Fitting a nanobody to an archaeal M67 peptidase

How does a binder cover greasy side chains while also satisfying the charged ones beside them? This site on an archaeal M67 family peptidase poses that problem, with helical isoleucines and a loop tryptophan lying near several acidic residues.

The target sequence is: MRVSGKLVKKMVEHAREKAEEEEVCGIILGKNNRALMVMRATNTSENPEYIYSMSARDIIRASDTAEELGYEVIGFYHSHPCGSPVPSGIDVARATWDGAYYIILNLKGNIKAWRWQENKKRFSEEKLIIE

The starting nanobody is: QVQLVESGGGLVQAGGSLRLSCAASGALLSRLLATWFRQAPGKEREFVAAVFGGTGSTTYLPSVKGRFTISRDNAKNTVYLQMSSLKPEDTAVYYCGGISQSRSGAFVIKRYWGQGTQVTVSS

This is the structural model for those sequences.
């Protein structure tokens, strides 16, 4: 997956606004394996310290924006404020979007990309190219 | 291909009730974000309600919360909008919508729309 340093900075800034209190989440727009835009989403989870959940309205808004710009929704990002940029057991249990890019980051700016494999019920690490 | 077909629209008096149905084909509702939108004459299309396929979580436009209920029947692959306490301002074409991933091998989210069904609420 290819992502600009500017977009990485936007995701890290989003995560740092909630610090250690909440996981943040958002939606990645782009083409193929190239991220072109990120959109913040509201974490609607009842347990936002451990789990993220996106509202239907944020997903709809991102889908509409992608269509307007000639982009696609290609993936999602979320933060692990006190952890590593590795999928948790909860991330595995809740993943639903087969083949989507998942960017996981922490407050130190450590960042990794993953792909969800629905048929294997696991994440595979994806090479992240910051350009 | 995903197809969405709405039914159940019509003319109803204020205070009345209607149930809209949306039959899906080409995809399972358990794997979609199913939505209802509406568009009144001269207005932009407006979000009404959504239900997540996996969790069953629902979200509503504030002005319809408590009056409208979105639900689904996975056995019939159908999503419903139960509308109660209808008001003249609820008059619109109601569209069933869906968001699912493409099956083309690359991850792509697709939006789907039905043709719409007219709801007219008379005073």
């Amino acid at each position: 997956m290819r992502v600009s340093g500017k977009l990485v900075k936007k995701m890290v800034e989003h995560a740092r606004e909630k610090a250690e209190e909440e996981e943040v989440c958002g939606i990645i727009l782009g083409k193929n394996n190239r991220a072109l835009m990120v959109m913040r989403a509201t974490n609607t989870s009842e347990n936002p310290e451990y789990i993220y959940s996106m509202s239907a309205r944020d997903i709809i808004r991102a889908s509409d924006t992608a269509e307007e710009l000639g982009y696609e929704v290609i993936g999602f990002y979320h933060s692990h404020p006190c952890g590593s940029p590795v999928p948790s057991g909860i991330d595995v249990a809740r993943a639903t979007w087969d083949g989507a890019y998942y960017i996981i980051l922490n407050l130190k700016g450590n960042i990794k990309a993953w792909r969800w494999q629905e048929n294997k019920k696991r994440f595979s690490e994806e090479k992240l190219i910051i350009e | 291909q995903v197809q969405l077909v709405e039914s159940g629209g019509g003319l109803v008096q204020a205070g009345g009730s209607l149930r809209l149905s949306c039959a899906a084909s080409g995809a399972l509702l358990s794997r979609l974000l199913a939505t209802w939108f509406r568009q009144a004459p001269g207005k932009e299309r407006e979000f009404v309600a959504a239900v997540f396929g996996g969790t069953g979580s629902t979200t509503y436009l504030p002005s319809v919360k408590g009056r409208f209920t979105i639900s689904r029947d996975n056995a019939k692959n159908t999503v419903y909008l139960q509308m109660s306490s209808l008001k003249p301002e609820d008059t619109a074409v109601y569209y069933c919508g869906g968001i699912s991933q493409s099956r083309s091998g690359a991850f792509v989210i697709k939006r789907y729309w039905g043709q719409g069904t007219q709801v007219t609420v008379s005073s």

All structures and outcomes here are computed predictions, not measurements. Each variant is compared with the reference, the best design so far. Numbering runs sequentially along each chain, and residues belong to the nanobody unless marked as the target's.

F52 in CDR2 rests on target S55, A56 and I59, while R111 in CDR3 touches target S63 and forms a salt bridge with target D64. What happens to affinity with F52->I/R111->M? Predicted affinity falls. No reliable pose emerges, but methionine cannot keep the salt bridge, which may contribute.

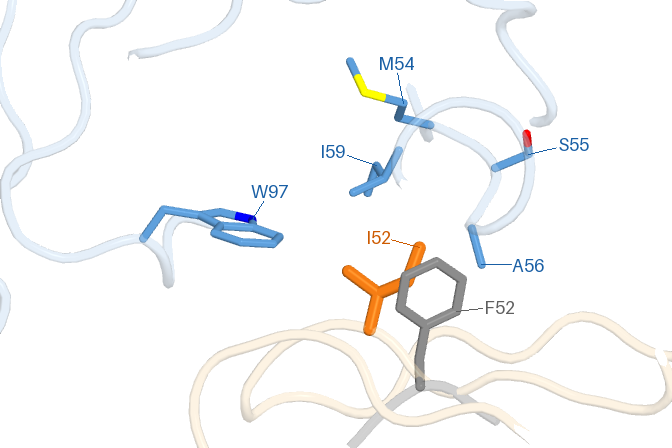
F52->I beside target A56, I59 and W97, with the old side chain gray, the new one orange and target residues blue. Here and below, any dashes link polar atoms that lie close in one sampled model; the text follows the consensus of the predictions, so the two can differ.

A50 only grazes target A56. Is A50->F one to keep or toss? Toss; predicted binding worsens. The variant cannot be placed with confidence, though a phenyl ring may simply need more room than this spot offers.

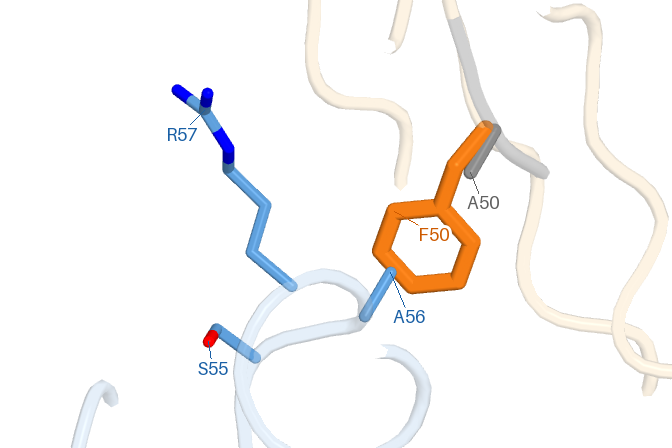
A50->F laid onto the reference pose, near target S55, A56 and R57.

Does R111->N alone, replacing the partner of target S63 and D64, make a better or a worse binder? A worse one, by prediction. Its pose is uncertain, but asparagine is short and neutral, suggesting that arginine's reach or charge matters.

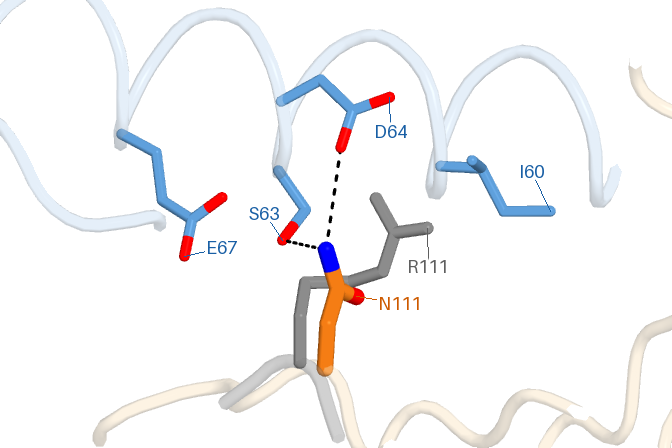
R111->N with target I60, S63, D64 and E67.

L33 lies against target A56 and I59, and I99 against target I59 and I60. Does the L33->Y/I99->V variant hold on as well as the reference? No, it is expected to hold less well. With no dependable pose, one guess is that enlarging one side chain and shortening the other spoils the fit against the helix.

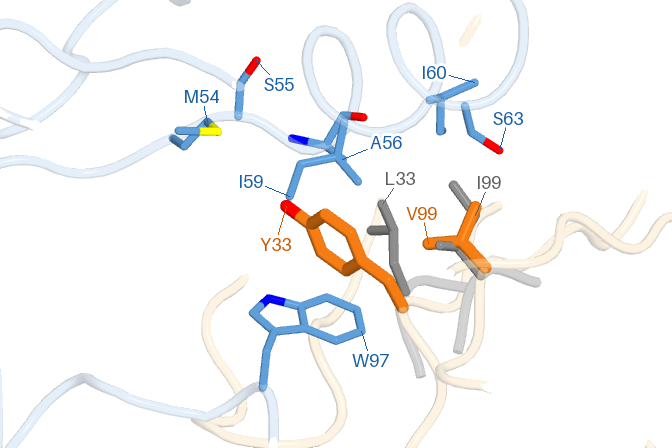
L33->Y/I99->V around target A56, I59 and I60.

How does affinity respond when L33->Q/I99->D replaces those same helix contacts? Computed affinity falls sharply. The pose is again unresolved, but putting polar groups, especially a charged one, against isoleucines is probably costly.

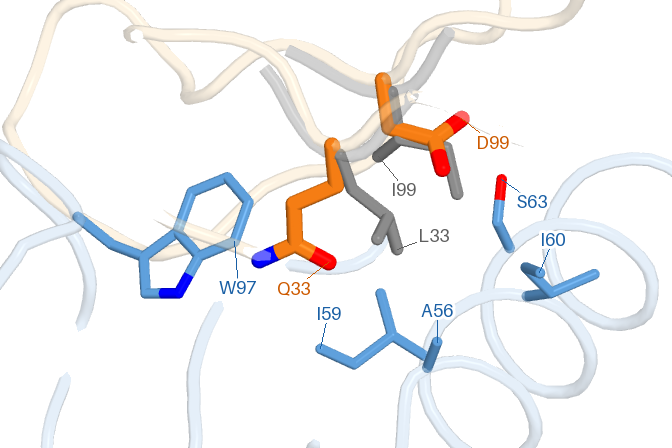
L33->Q/I99->D laid onto the reference pose, by target I59, I60 and W97.

F107 in CDR3 contacts target I74, W97, G99 and A100, while F52 and R111 meet the helix. Keep or toss F52->Y/F107->I/R111->H? Toss; modelled binding weakens. There is no trustworthy pose to inspect, and losing R111 could be enough, so this says little about the other two positions.

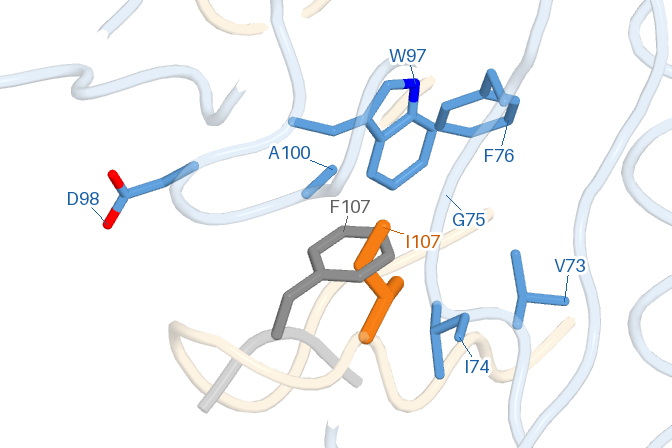
F107->I among target I74, W97 and A100.

Q101 touches target W97 and D98, hydrogen bonding to the latter's backbone. Is the binder better or worse with Q101->S? Better, the prediction says, and this becomes the reference. Serine barely reaches either residue, but I99 now meets target W97 and R103 pairs with target D98. A smaller side chain may let CDR3 settle differently.

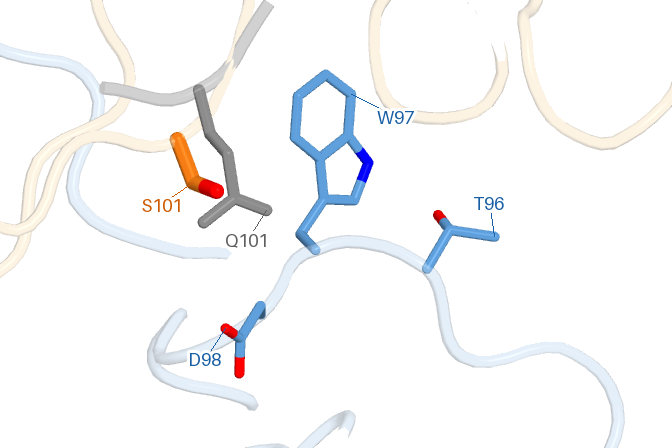
Q101->S next to target T96, W97 and D98.

A106 brushes target N33, and V108 leans on target E72. Does A106->E/V108->G hold the target as well as before? Yes, predicted binding is even better, and both substitutions carry forward. Neither new residue makes much contact, but framework R45 gains a salt bridge to target E67 and F107 reaches target N32, while R103 loses its bridge. Glycine's flexibility may help the loop rearrange, though the glutamate could also contribute.

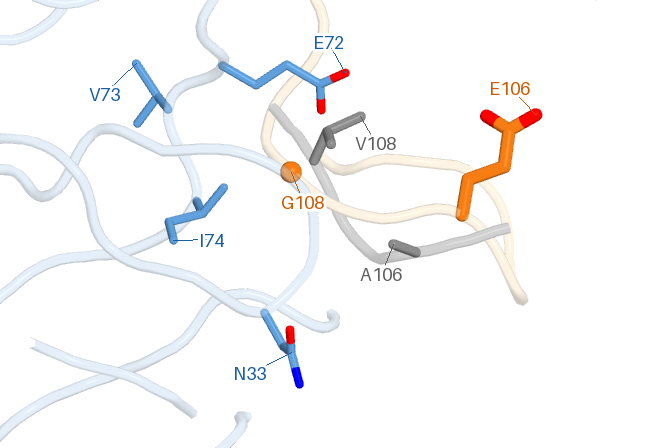
A106->E/V108->G with target N33, E72, V73 and I74.

R31 in CDR1 pairs with target E118 but sits near the like charge of target K121, while G108 skims target E72, V73 and I74. What does R31->A/G108->I do to affinity? Predicted affinity drops. I108 touches target E72, but the salt bridges from positions 31 and 45 disappear. Either lost charge or a stiffer loop could be responsible.

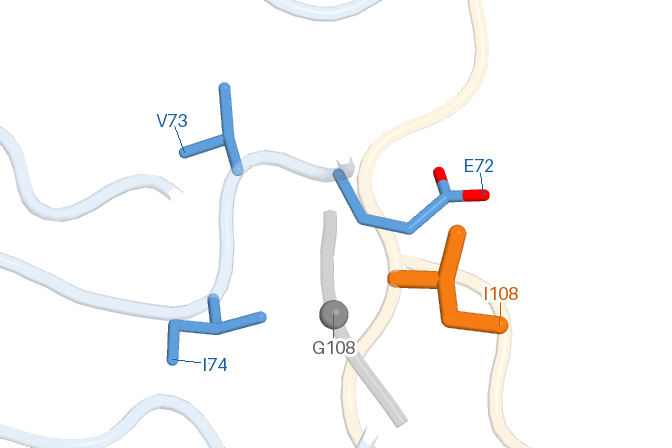
G108->I alongside target E72, V73 and I74.

I99 now contacts target I59, I60 and W97, and F107 sits among target N32, N33, Y101 and R115. Should I99->Y/F107->Y stay or go? Go; computed binding worsens. Y99 trades target I59 for target S63, Y107 loses target N33, and T35 leaves target I60. The larger side chains may ease the surfaces apart.

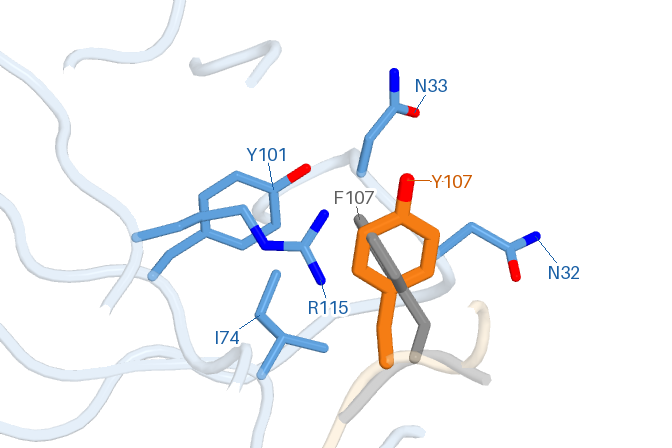
F107->Y amid target N32, N33, Y101 and R115.

L29 has no steady contact, R31 pairs with target E118, and I109 touches target V73, F76 and W97. Does L29->V/R31->K/I109->L make a better or a worse binder? A better one in the model, giving a new reference. V29 stays out of contact, K31 only grazes the target, and L109 retains a backbone hydrogen bond to target V73 while losing target F76. These contacts do not explain the gain.

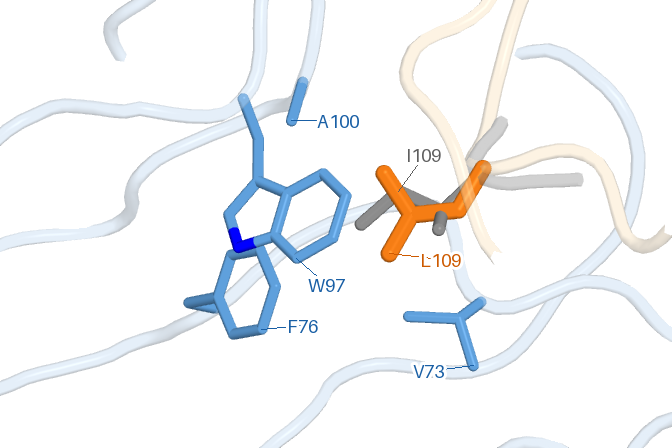
I109->L with target V73, F76, W97 and A100.

S102 barely meets target D98, whereas R111 now bonds to the backbone of target S63 and pairs with target D64 and E67. Does S102->R/R111->I hold on equally well? No, its predicted hold is far weaker. R102 gains a salt bridge to target E72, but K110 loses its own to that residue, and I111 makes no lasting contact. The new arginine seems merely to displace an existing partner while the helix's acids lose theirs.

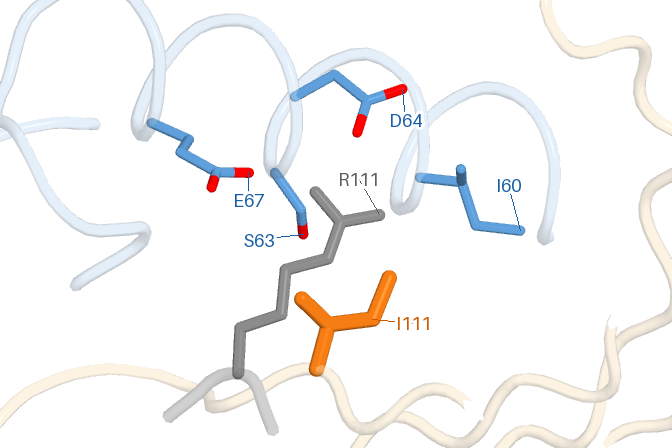
R111->I opposite target I60, S63, D64 and E67.

A50 lightly touches target I60, T59 hydrogen bonds to target R57, and I99 rests on target I60 and W97. Where does affinity go with A50->D/T59->A/I99->Y? Steeply down, by prediction. D50 bonds to the backbone of target A56, but A59 loses contact and Y99 keeps only target I60. The pose shifts, taking L33 and F47 off that isoleucine, a loss the new bond probably cannot repay.

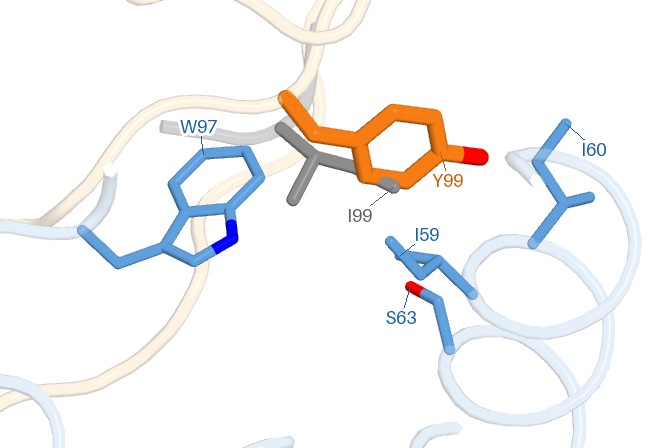
I99->Y near target I59, I60, S63 and W97.

F52 now lies on target I59 and W97, and S100 just brushes that tryptophan. Keep or toss F52->K/S100->A? Keep; predicted binding improves, and this becomes the reference. K52 touches target A56 and hydrogen bonds to the backbone of target M54, while A100 remains a glancing contact. Lysine's long chain and polar tip may suit this spot, but its effect cannot be separated from alanine's.

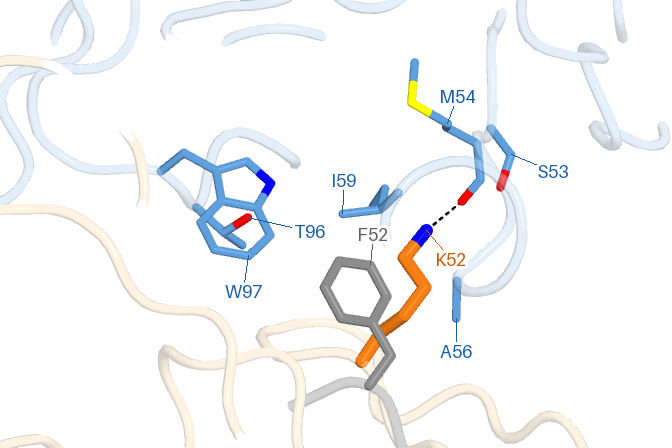
F52->K with target M54, A56, I59 and W97.

K52 has those two contacts, while S57 and R103 have no steady ones. Is the binder better or worse with K52->F/S57->V/R103->P? Neither; predicted binding stays comparable, and the reference stands. F52 covers target S55, A56 and I59, and V57 and P103 make no lasting contact. Position 52 seems to accept either ring packing or lysine's hydrogen bond.

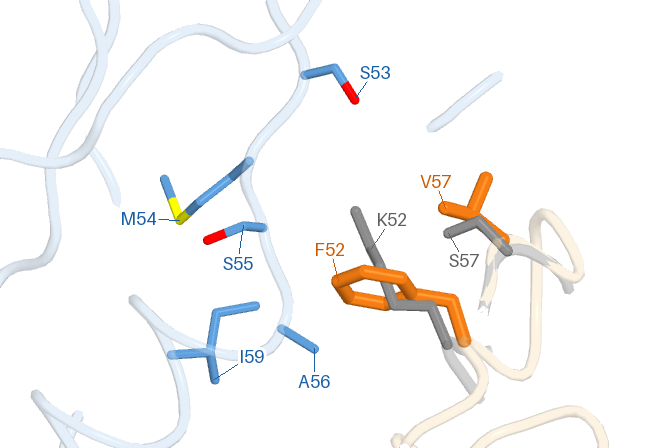
K52->F/S57->V near target M54, S55, A56 and I59.

The best design carries L29->V/R31->K/F52->K/S100->A/Q101->S/A106->E/V108->G/I109->L and is predicted to bind far better than the start, with a confidently modelled interface.

Its sequence is: QVQLVESGGGLVQAGGSLRLSCAASGALVSKLLATWFRQAPGKEREFVAAVKGGTGSTTYLPSVKGRFTISRDNAKNTVYLQMSSLKPEDTAVYYCGGIASSRSGEFGLKRYWGQGTQVTVSS

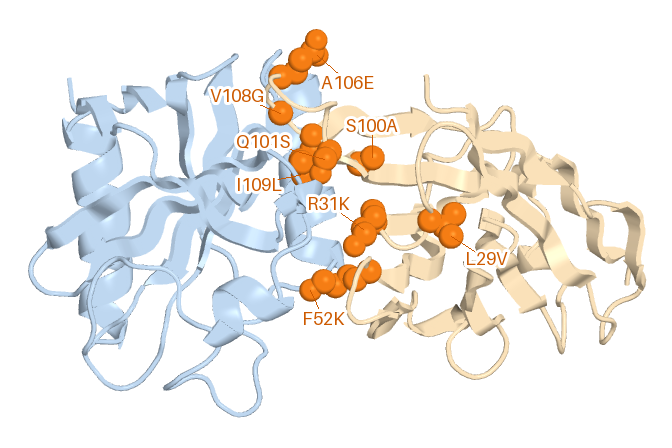
The final complex, with the target pale blue, the nanobody pale orange and side chains that differ from the start as orange spheres.

The predictions favor a snug, largely hydrophobic center, with L33, T35, F47 and I99 around target I60, and L33, I99 and L109 against target W97. L109 also bonds backbone to backbone with target V73, while the ring of F107 lies by target Y101 and R115.

Around that center they favor positive partners for the target's acids: K31 for target E118, K110 for target E72 and, best supported, R111 for target D64. CDR3 benefits from a small serine at 101, which ends up bonded to the backbone of target D98, and possibly from glycine at 108. Lysine or phenylalanine can serve at 52.

They argue against replacing R111 or putting a bulky ring at 50. On the weaker evidence of combined substitutions, they also discourage resizing L33 and I99 or making them polar.